User: The target is an STM4504/CBY_0614 family protein from Lachnospiraceae: MKPALKLLFEEGFEGAEDEIRNAYERRRKGDNKNAILEAGKAFESTMKIICDKQGYAYDKNKDTAQKLITILENNGFYPSYMNAHLTSVRTTLETGLPVVRNKVAGHGQGNQIITIPDEYTDYALHLAATNILFLVRLYRNKKQNL

The starting design is a 75-residue minibinder: SSDDSEEKIIKMARILAALNLQAMAAYAKETGPEFVLEIIEDQLESFKKFLKKAGVKNADEIIEKMKKQVEEVLS

Here is the predicted structure of the unmutated complex.
């Protein structure tokens, strides 16, 4: 994990670096839901910062992670076959438990607390960190191309 | 019912992990960046740890199948 944080700092991704640090801190405290939420923020912030650095237009206030994935694709930042991969990372990070949320949504309101297993949370945070590293290394390669 | 929920979490995670690894393999084959191959190996190991901690008894078999799928994309 330290290589990802070092690269984020070196390449000027401090907002995403802060969010990934917060994600791991939340996990250390057993706050798995907020750990995944912070990792999702870090993934989204990484894409926003790439858009800023590359001059890609996006709405800073309204554009969601899914829209940012599409904006990066449309600007040629990554090949189109990677859209499904980045979308699956977003899915893993946004809810953590899409199946559990679907069950709750089908029953109406209650005081149900969604519990996210430790092992899933650890996997999701690691997935986020390695894919953030992937995106930033793509950015670095494009900046240093030729 | 909690077992049913955990089974669905594991099934979904397997689908997403397979998608992630195969897409990364396609990228590595097309572009050749060695760091992508390092990410693939790291993600395989991370998913293996998840399956084992989740109590999946055939975790090694699942990982070997995923490795073969990655190798097929790379070849």
């Amino acid at each position: 994990m330290k290589p990802a944080l070092k690269l984020l700092f070196e390449e000027g991704f401090e907002g995403a670096e802060d969010e990934i640090r917060n994600a791991y801190e939340r996990r250390r405290k057993g706050d798995n839901k907020n750990a995944i939420l912070e990792a999702g923020k870090a993934f989204e912030s990484t894409m926003k910062i790439i858009c800023d650095k590359q001059g890609y237009a996006y709405d800073k206030n309204k554009d969601t992670a899914q829209k940012l994935i599409t904006i990066l694709e449309n600007n040629g930042f990554y090949p189109s076959y990677m859209n499904a991969h980045l979308t699956s990372v977003r899915t893993t990070l946004e809810t953590g438990l899409p199946v559990v949320r679907n069950k709750v949504a089908g029953h109406g309101q209650g005081n149900q607390i969604i519990t996210i297993p430790d092992e899933y949370t650890d996997y999701a945070l690691h997935l986020a960190a390695t894919n953030i590293l992937f995106l930033v290394r793509l950015y670095r390669n494009k900046k240093q191309n030729l | 019912s909690s077992d049913d929920s955990e089974e669905k979490i594991i099934k979904m995670a397997r689908i997403l992990a397979a998608l992630n690894l195969q897409a990364m393999a396609a990228y590595a084959k097309e572009t050749g960046p060695e760091f992508v191959l390092e990410i693939i190996e790291d993600q395989l190991e991370s998913f293996k740890k998840f399956l084992k901690k989740a109590g999946v008894k055939n975790a090694d078999e699942i990982i070997e199948k995923m490795k073969k799928q990655v190798e097929e994309v790379l070849s």

Where do they meet?

Advisor: The binder's first two helices lie against two helical stretches of the target, one bearing Y81, H85 and S88, the other running from E119 through Y123 and H126 to F134 and L138. All structures and binding changes here are a model's predictions, not observations. Each mutant is compared with the working design, the best so far.

User: What do the binder swaps A13L, N20I, Y27L and E30D do?

Advisor: Computed binding goes down sharply. Originally, binder N20 hydrogen-bonds to target H85 and S88, Y27 rests against P79, M82, F134 and L138, and E30 hydrogen-bonds to Y81. A13 has no stable partner. The mutant has no reliable placement, so no single swap can be blamed.

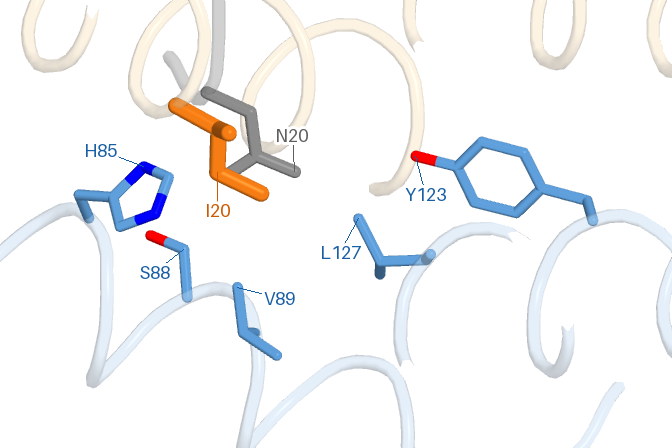
N20I near target H85, S88 and V89, with the old side chain gray, the new one orange and target residues blue. Here and below, any dashes link polar atoms that lie close in one sampled model; a bond that most other predictions lack is treated as absent in the text.

User: And V36I with Q43T?

Advisor: This pair also sends computed binding far down. Binder V36 touches target F134, while Q43 meets L127 and hydrogen-bonds to T130. Threonine may be too short to replace glutamine, but the new contacts are unknown because the binder's position becomes uncertain.

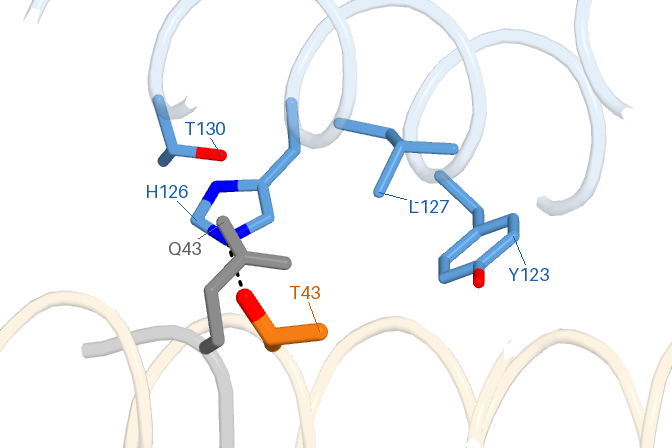
Q43T beside target H126, L127 and T130.

User: How about D42A, Q43H, S46P and K53R?

Advisor: Computed binding drops steeply, with no dependable arrangement predicted. Alanine cannot make binder D42's hydrogen bond to target H126, and the swaps also alter Q43's link to T130 and K53's contact with E119. Proline replacing S46, beside H126, could distort the second helix.

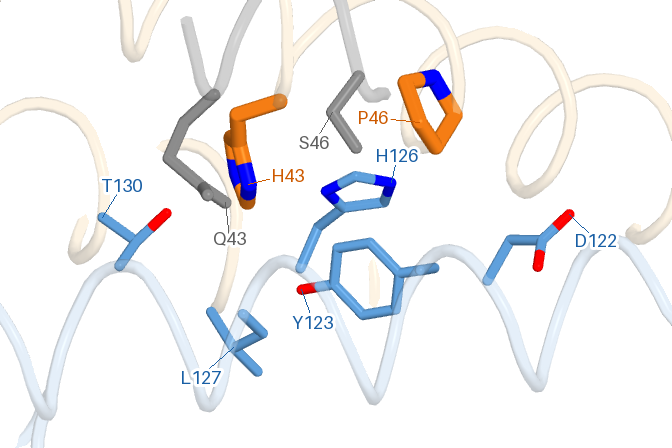
Q43H and S46P near target Y123, H126 and T130.

User: What about I9L, L16N, Y27L and Q69R?

Advisor: Down goes computed binding, by a wide margin. In the starting design, binder I9 touches target L97, L16 touches S88, and Q69 has no steady contact. Y27 again loses the ring that spans a mostly hydrophobic patch, though without a trustworthy complex the cause stays open.

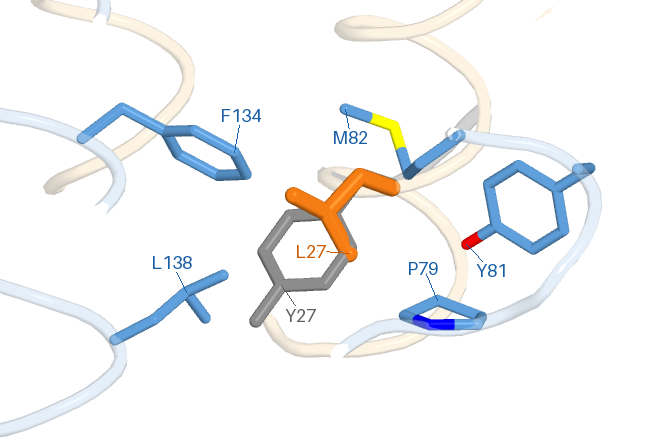
Y27L among target P79, M82, F134 and L138.

User: Suppose L19T, A23S and Y27L come together.

Advisor: Computed binding falls heavily, and the model cannot settle on a placement. Binder L19 and A23 originally lean on target A84 and H85. Y27L recurs, making it a suspect, but it is never tested alone.

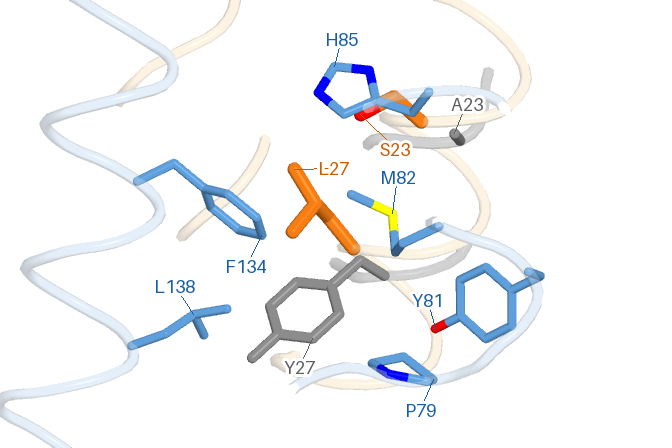
Y27L and A23S overlaid on the working design's pose, near target M82, H85 and F134.

User: And L19Y, N20V, Y27I and D42H?

Advisor: They take computed binding a long way down, leaving the pose unresolved. Valine cannot reproduce binder N20's hydrogen bonds, and isoleucine lacks Y27's broad face. The contacts of L19 with target A84 and D42 with H126 are also at stake. The starting sequence remains the working design.

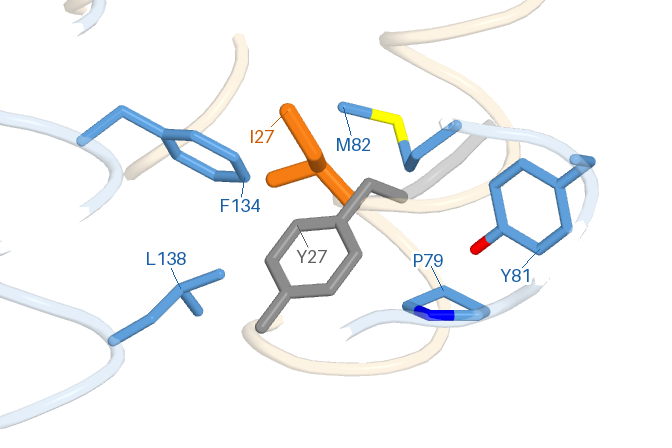
Y27I overlaid on the working design's pose, near target M82, F134 and L138.

User: What happens with L19T, I39F, K53R and A54M?

Advisor: Computed binding goes up, and all four swaps carry forward. Binder I39 touches only target F134, whereas F39 also reaches T130, L133 and R137. R53 forms a salt bridge with D122, despite approaching the target's positive R27. M54 settles against E119, and T19 adds S88 to its A84 contact. Broader coverage and charge pairing plausibly outweigh losing binder Q43's hydrogen bond to T130 and V36's contact with F134.

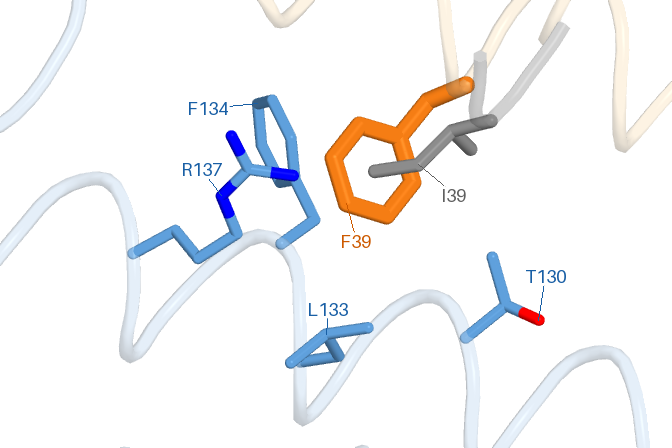
I39F beside target T130, L133, F134 and R137.

User: From there, what do A23V, F35A and F39M do?

Advisor: The result is a large drop in computed binding, with no credible pose. Binder F35 and F39 together cover target F134, R137 and their neighbors, so removing both rings probably strips much of that packing. A23V, facing H85, may contribute too.

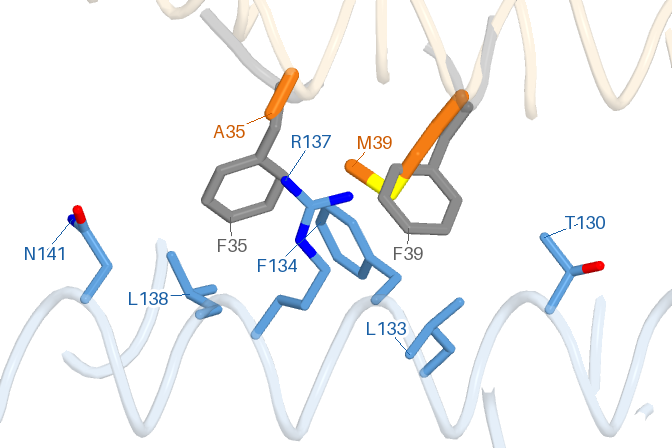
F39M and F35A overlaid on the working design's pose, near target L133, F134 and R137.

User: How does Y27M with P33L fare?

Advisor: Computed binding goes down. Binder M27 retains tyrosine's contacts with target Y81, M82, F134 and L138 but misses P79. L33 keeps N141 while losing proline's contact with L138, and binder F35 loses N141. Coverage of this patch thins, which may explain the decline.

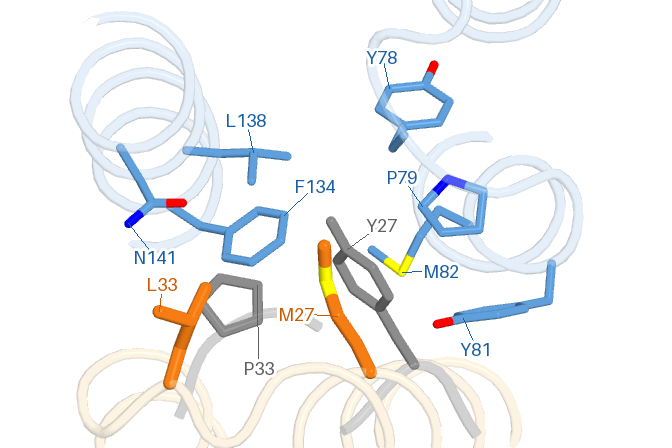
Y27M and P33L near target P79, M82, L138 and N141.

User: What about L16H and N20I?

Advisor: Computed binding rises, making this the working design. Binder H16 gives up leucine's contact with target T92 but hydrogen-bonds to S88. N20, which by now only rests on H85, becomes an isoleucine that also reaches S88, V89 and L127. A hydrophobic side chain seems suited to those last two. N20I also appears in the first mutant, so a losing combination need not condemn each member.

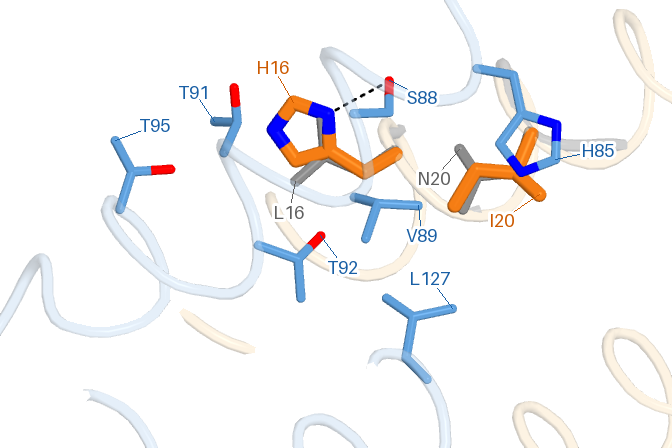
N20I and L16H near target H85, S88, V89 and L127.

User: And E30D, E38H, S46N and R53K?

Advisor: Computed binding holds about level, so they are not kept. Binder D30 gains a hydrogen bond to target Y81, and N46 gains one to Y123's backbone. However, the salt bridges from binder E38 to R137 and from R53 to D122 disappear. Gains and losses may cancel.

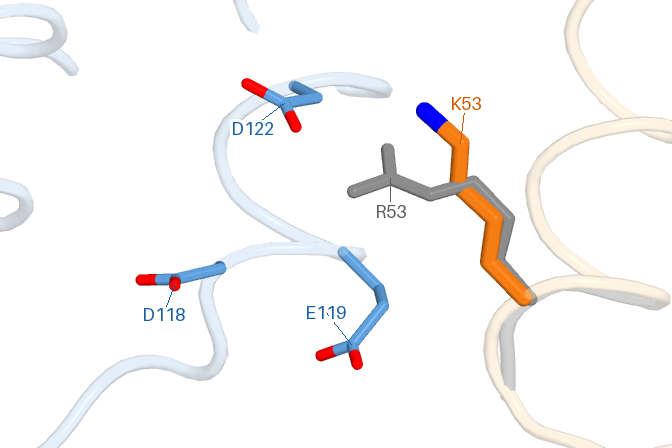
R53K beside target D118, E119 and D122.

User: What comes of A17L, A23S and F35W?

Advisor: Up goes computed binding, and the working design takes all three. Binder S23 adds a hydrogen bond to target H85, which alanine's side chain cannot make. L17 only grazes Y123 and L127, and W35 keeps F134 and R137 but loses L138. Binder M24 and V36 gain contact with F134, and Y27's backbone bonds to Y81, while E38's salt bridge goes. The benefit may lie in this overall reseating.

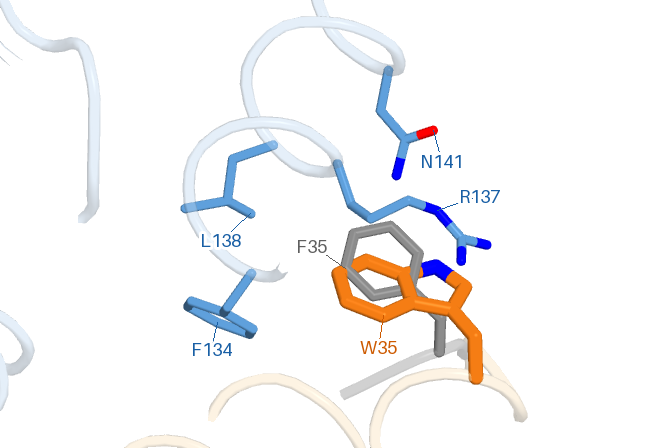
F35W beside target F134, R137 and L138.

User: How about D42M and F50Y?

Advisor: Computed binding barely moves, and the working design stands. Binder Y50 touches target E119, Y120 and Y123 just as phenylalanine does. M42 trades aspartate's hydrogen bonds to H126 and T130 for packing against H126, while binder S46 picks up a bond to that histidine, perhaps compensating.

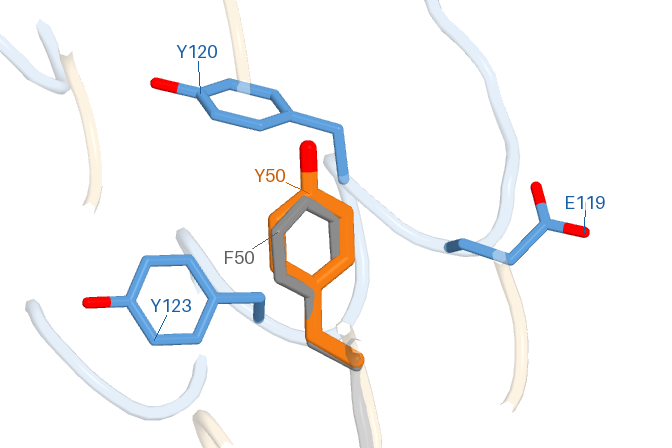
F50Y beside target E119, Y120 and Y123.

User: And H16N with M54A?

Advisor: There is no real change in computed binding, and neither swap is adopted. Binder N16 still touches target S88 but loses the hydrogen bond and the T91 contact, while A54 scarcely reaches E119. Those contacts look dispensable in this setting.

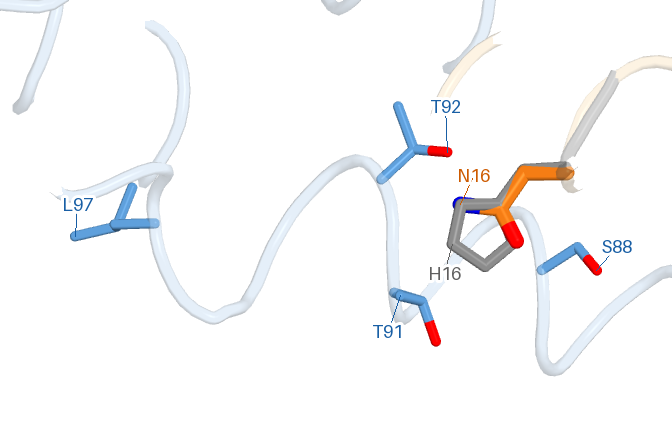
H16N near target S88, T91 and T92.

User: What do A13L and K49E do?

Advisor: They leave computed binding about the same and are set aside. Binder A13 just brushes target Y123, whereas L13 lies against Y120, as M54 now does too. That extra packing brings no evident benefit. Position 49 has no lasting target contact with either charge.

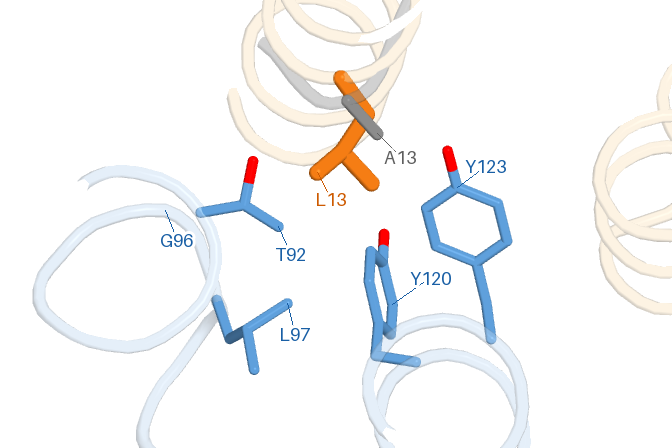
A13L near target L97, Y120 and Y123.

User: What about S23L, S46K and F50I?

Advisor: Computed binding goes down markedly. Binder I50 touches target H126 instead of E119, Y120 and Y123, and K46 hardly engages H126. L23 gains Y81 but loses serine's hydrogen bond to H85. Binder T19 also leaves A84 and S88, and E6 approaches the similarly negative E119, suggesting a less favorable seating.

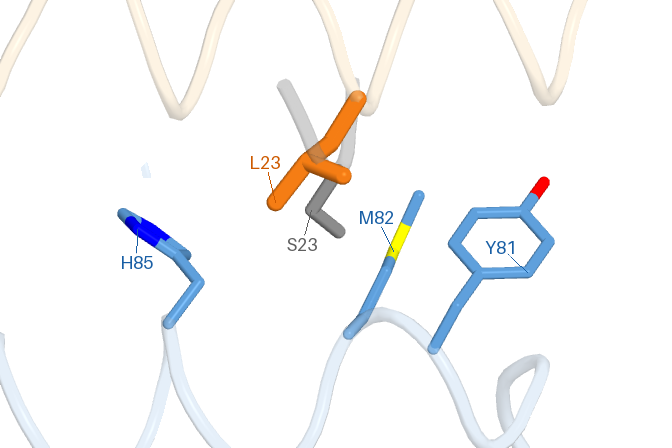
S23L beside target Y81, M82 and H85.

User: And I9T, S23Y, A26R and D42A?

Advisor: Computed binding is essentially unchanged, so the working design stays. Binder Y23 loses the hydrogen bond to target H85 but spreads across Y81, A84 and H85, so bulk alone at this position is unlikely to explain the previous drop. T9 exchanges P98 for L97, and R26 stays against Y81. A42 forfeits aspartate's hydrogen bonds, with binder S46 again bonding to H126.

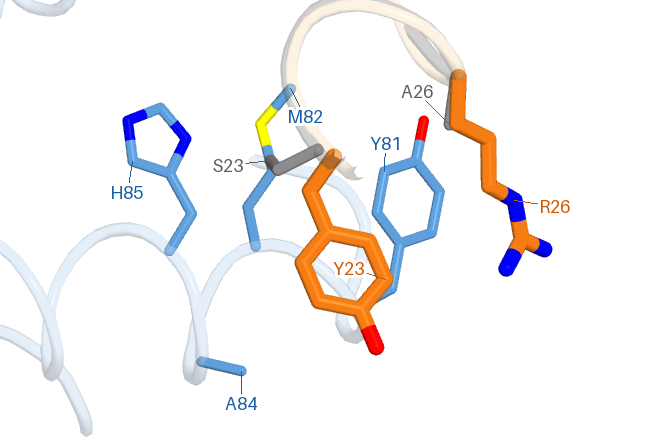
S23Y and A26R near target Y81, A84 and H85.

User: What happens with S23T, F39L, F50E and R53Y?

Advisor: A steep fall in computed binding follows. Binder E50 loses target Y120 and Y123 and puts an acid beside E119, while Y53 gives up the salt bridge to D122. T23 no longer hydrogen-bonds to H85. L39 keeps phenylalanine's partners, so the changes around the target's acidic residues seem likelier causes, though none is isolated.

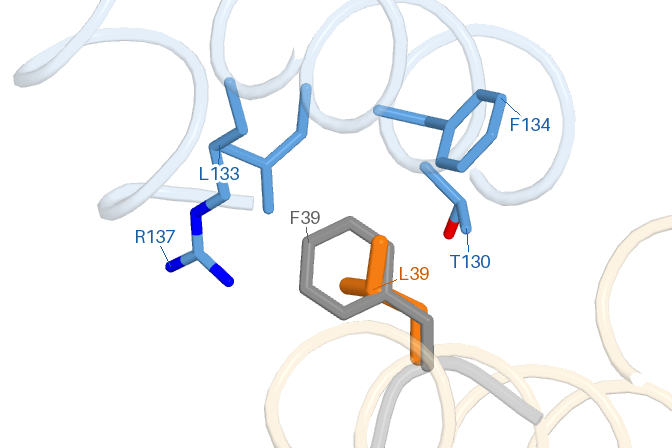
F39L beside target T130, L133 and F134.

User: Which design is best overall?

Advisor: The one carrying L16H, A17L, L19T, N20I, A23S, F35W, I39F, K53R and A54M. Its computed binding is far above the start's, with a confidently predicted interface.

Its sequence is: SSDDSEEKIIKMARIHLATILQSMAAYAKETGPEWVLEFIEDQLESFKKFLKRMGVKNADEIIEKMKKQVEEVLS

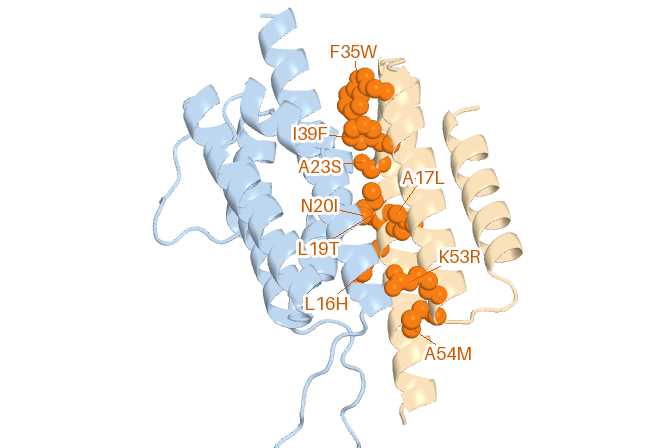
The final complex, with the target pale blue, the binder pale orange and side chains that differ from the start as orange spheres.

User: So what does this target want from a binder?

Advisor: The predictions favor aromatic coverage of both ends of the site. Binder Y27, W35 and F39 surround target F134, while phenylalanine or tyrosine at 50 covers Y120 and Y123. Between them, the best design places hydrophobic I20 against V89 and L127, and hydrogen-bonds S23 to H85 and H16 to S88, though both bonds can be spared in some combinations. R53 pairs with target D122, but lysine is tolerated alongside other swaps. Binder positions 42, 49 and 54 also look permissive.

The predictions disfavor mutants that remove the ring at 27 or 50, strip 35 and 39 together, replace Q43, or put proline within the second helix. An acid facing target E119 also looks risky. Since every mutant combines swaps, these preferences remain inferences about individual positions.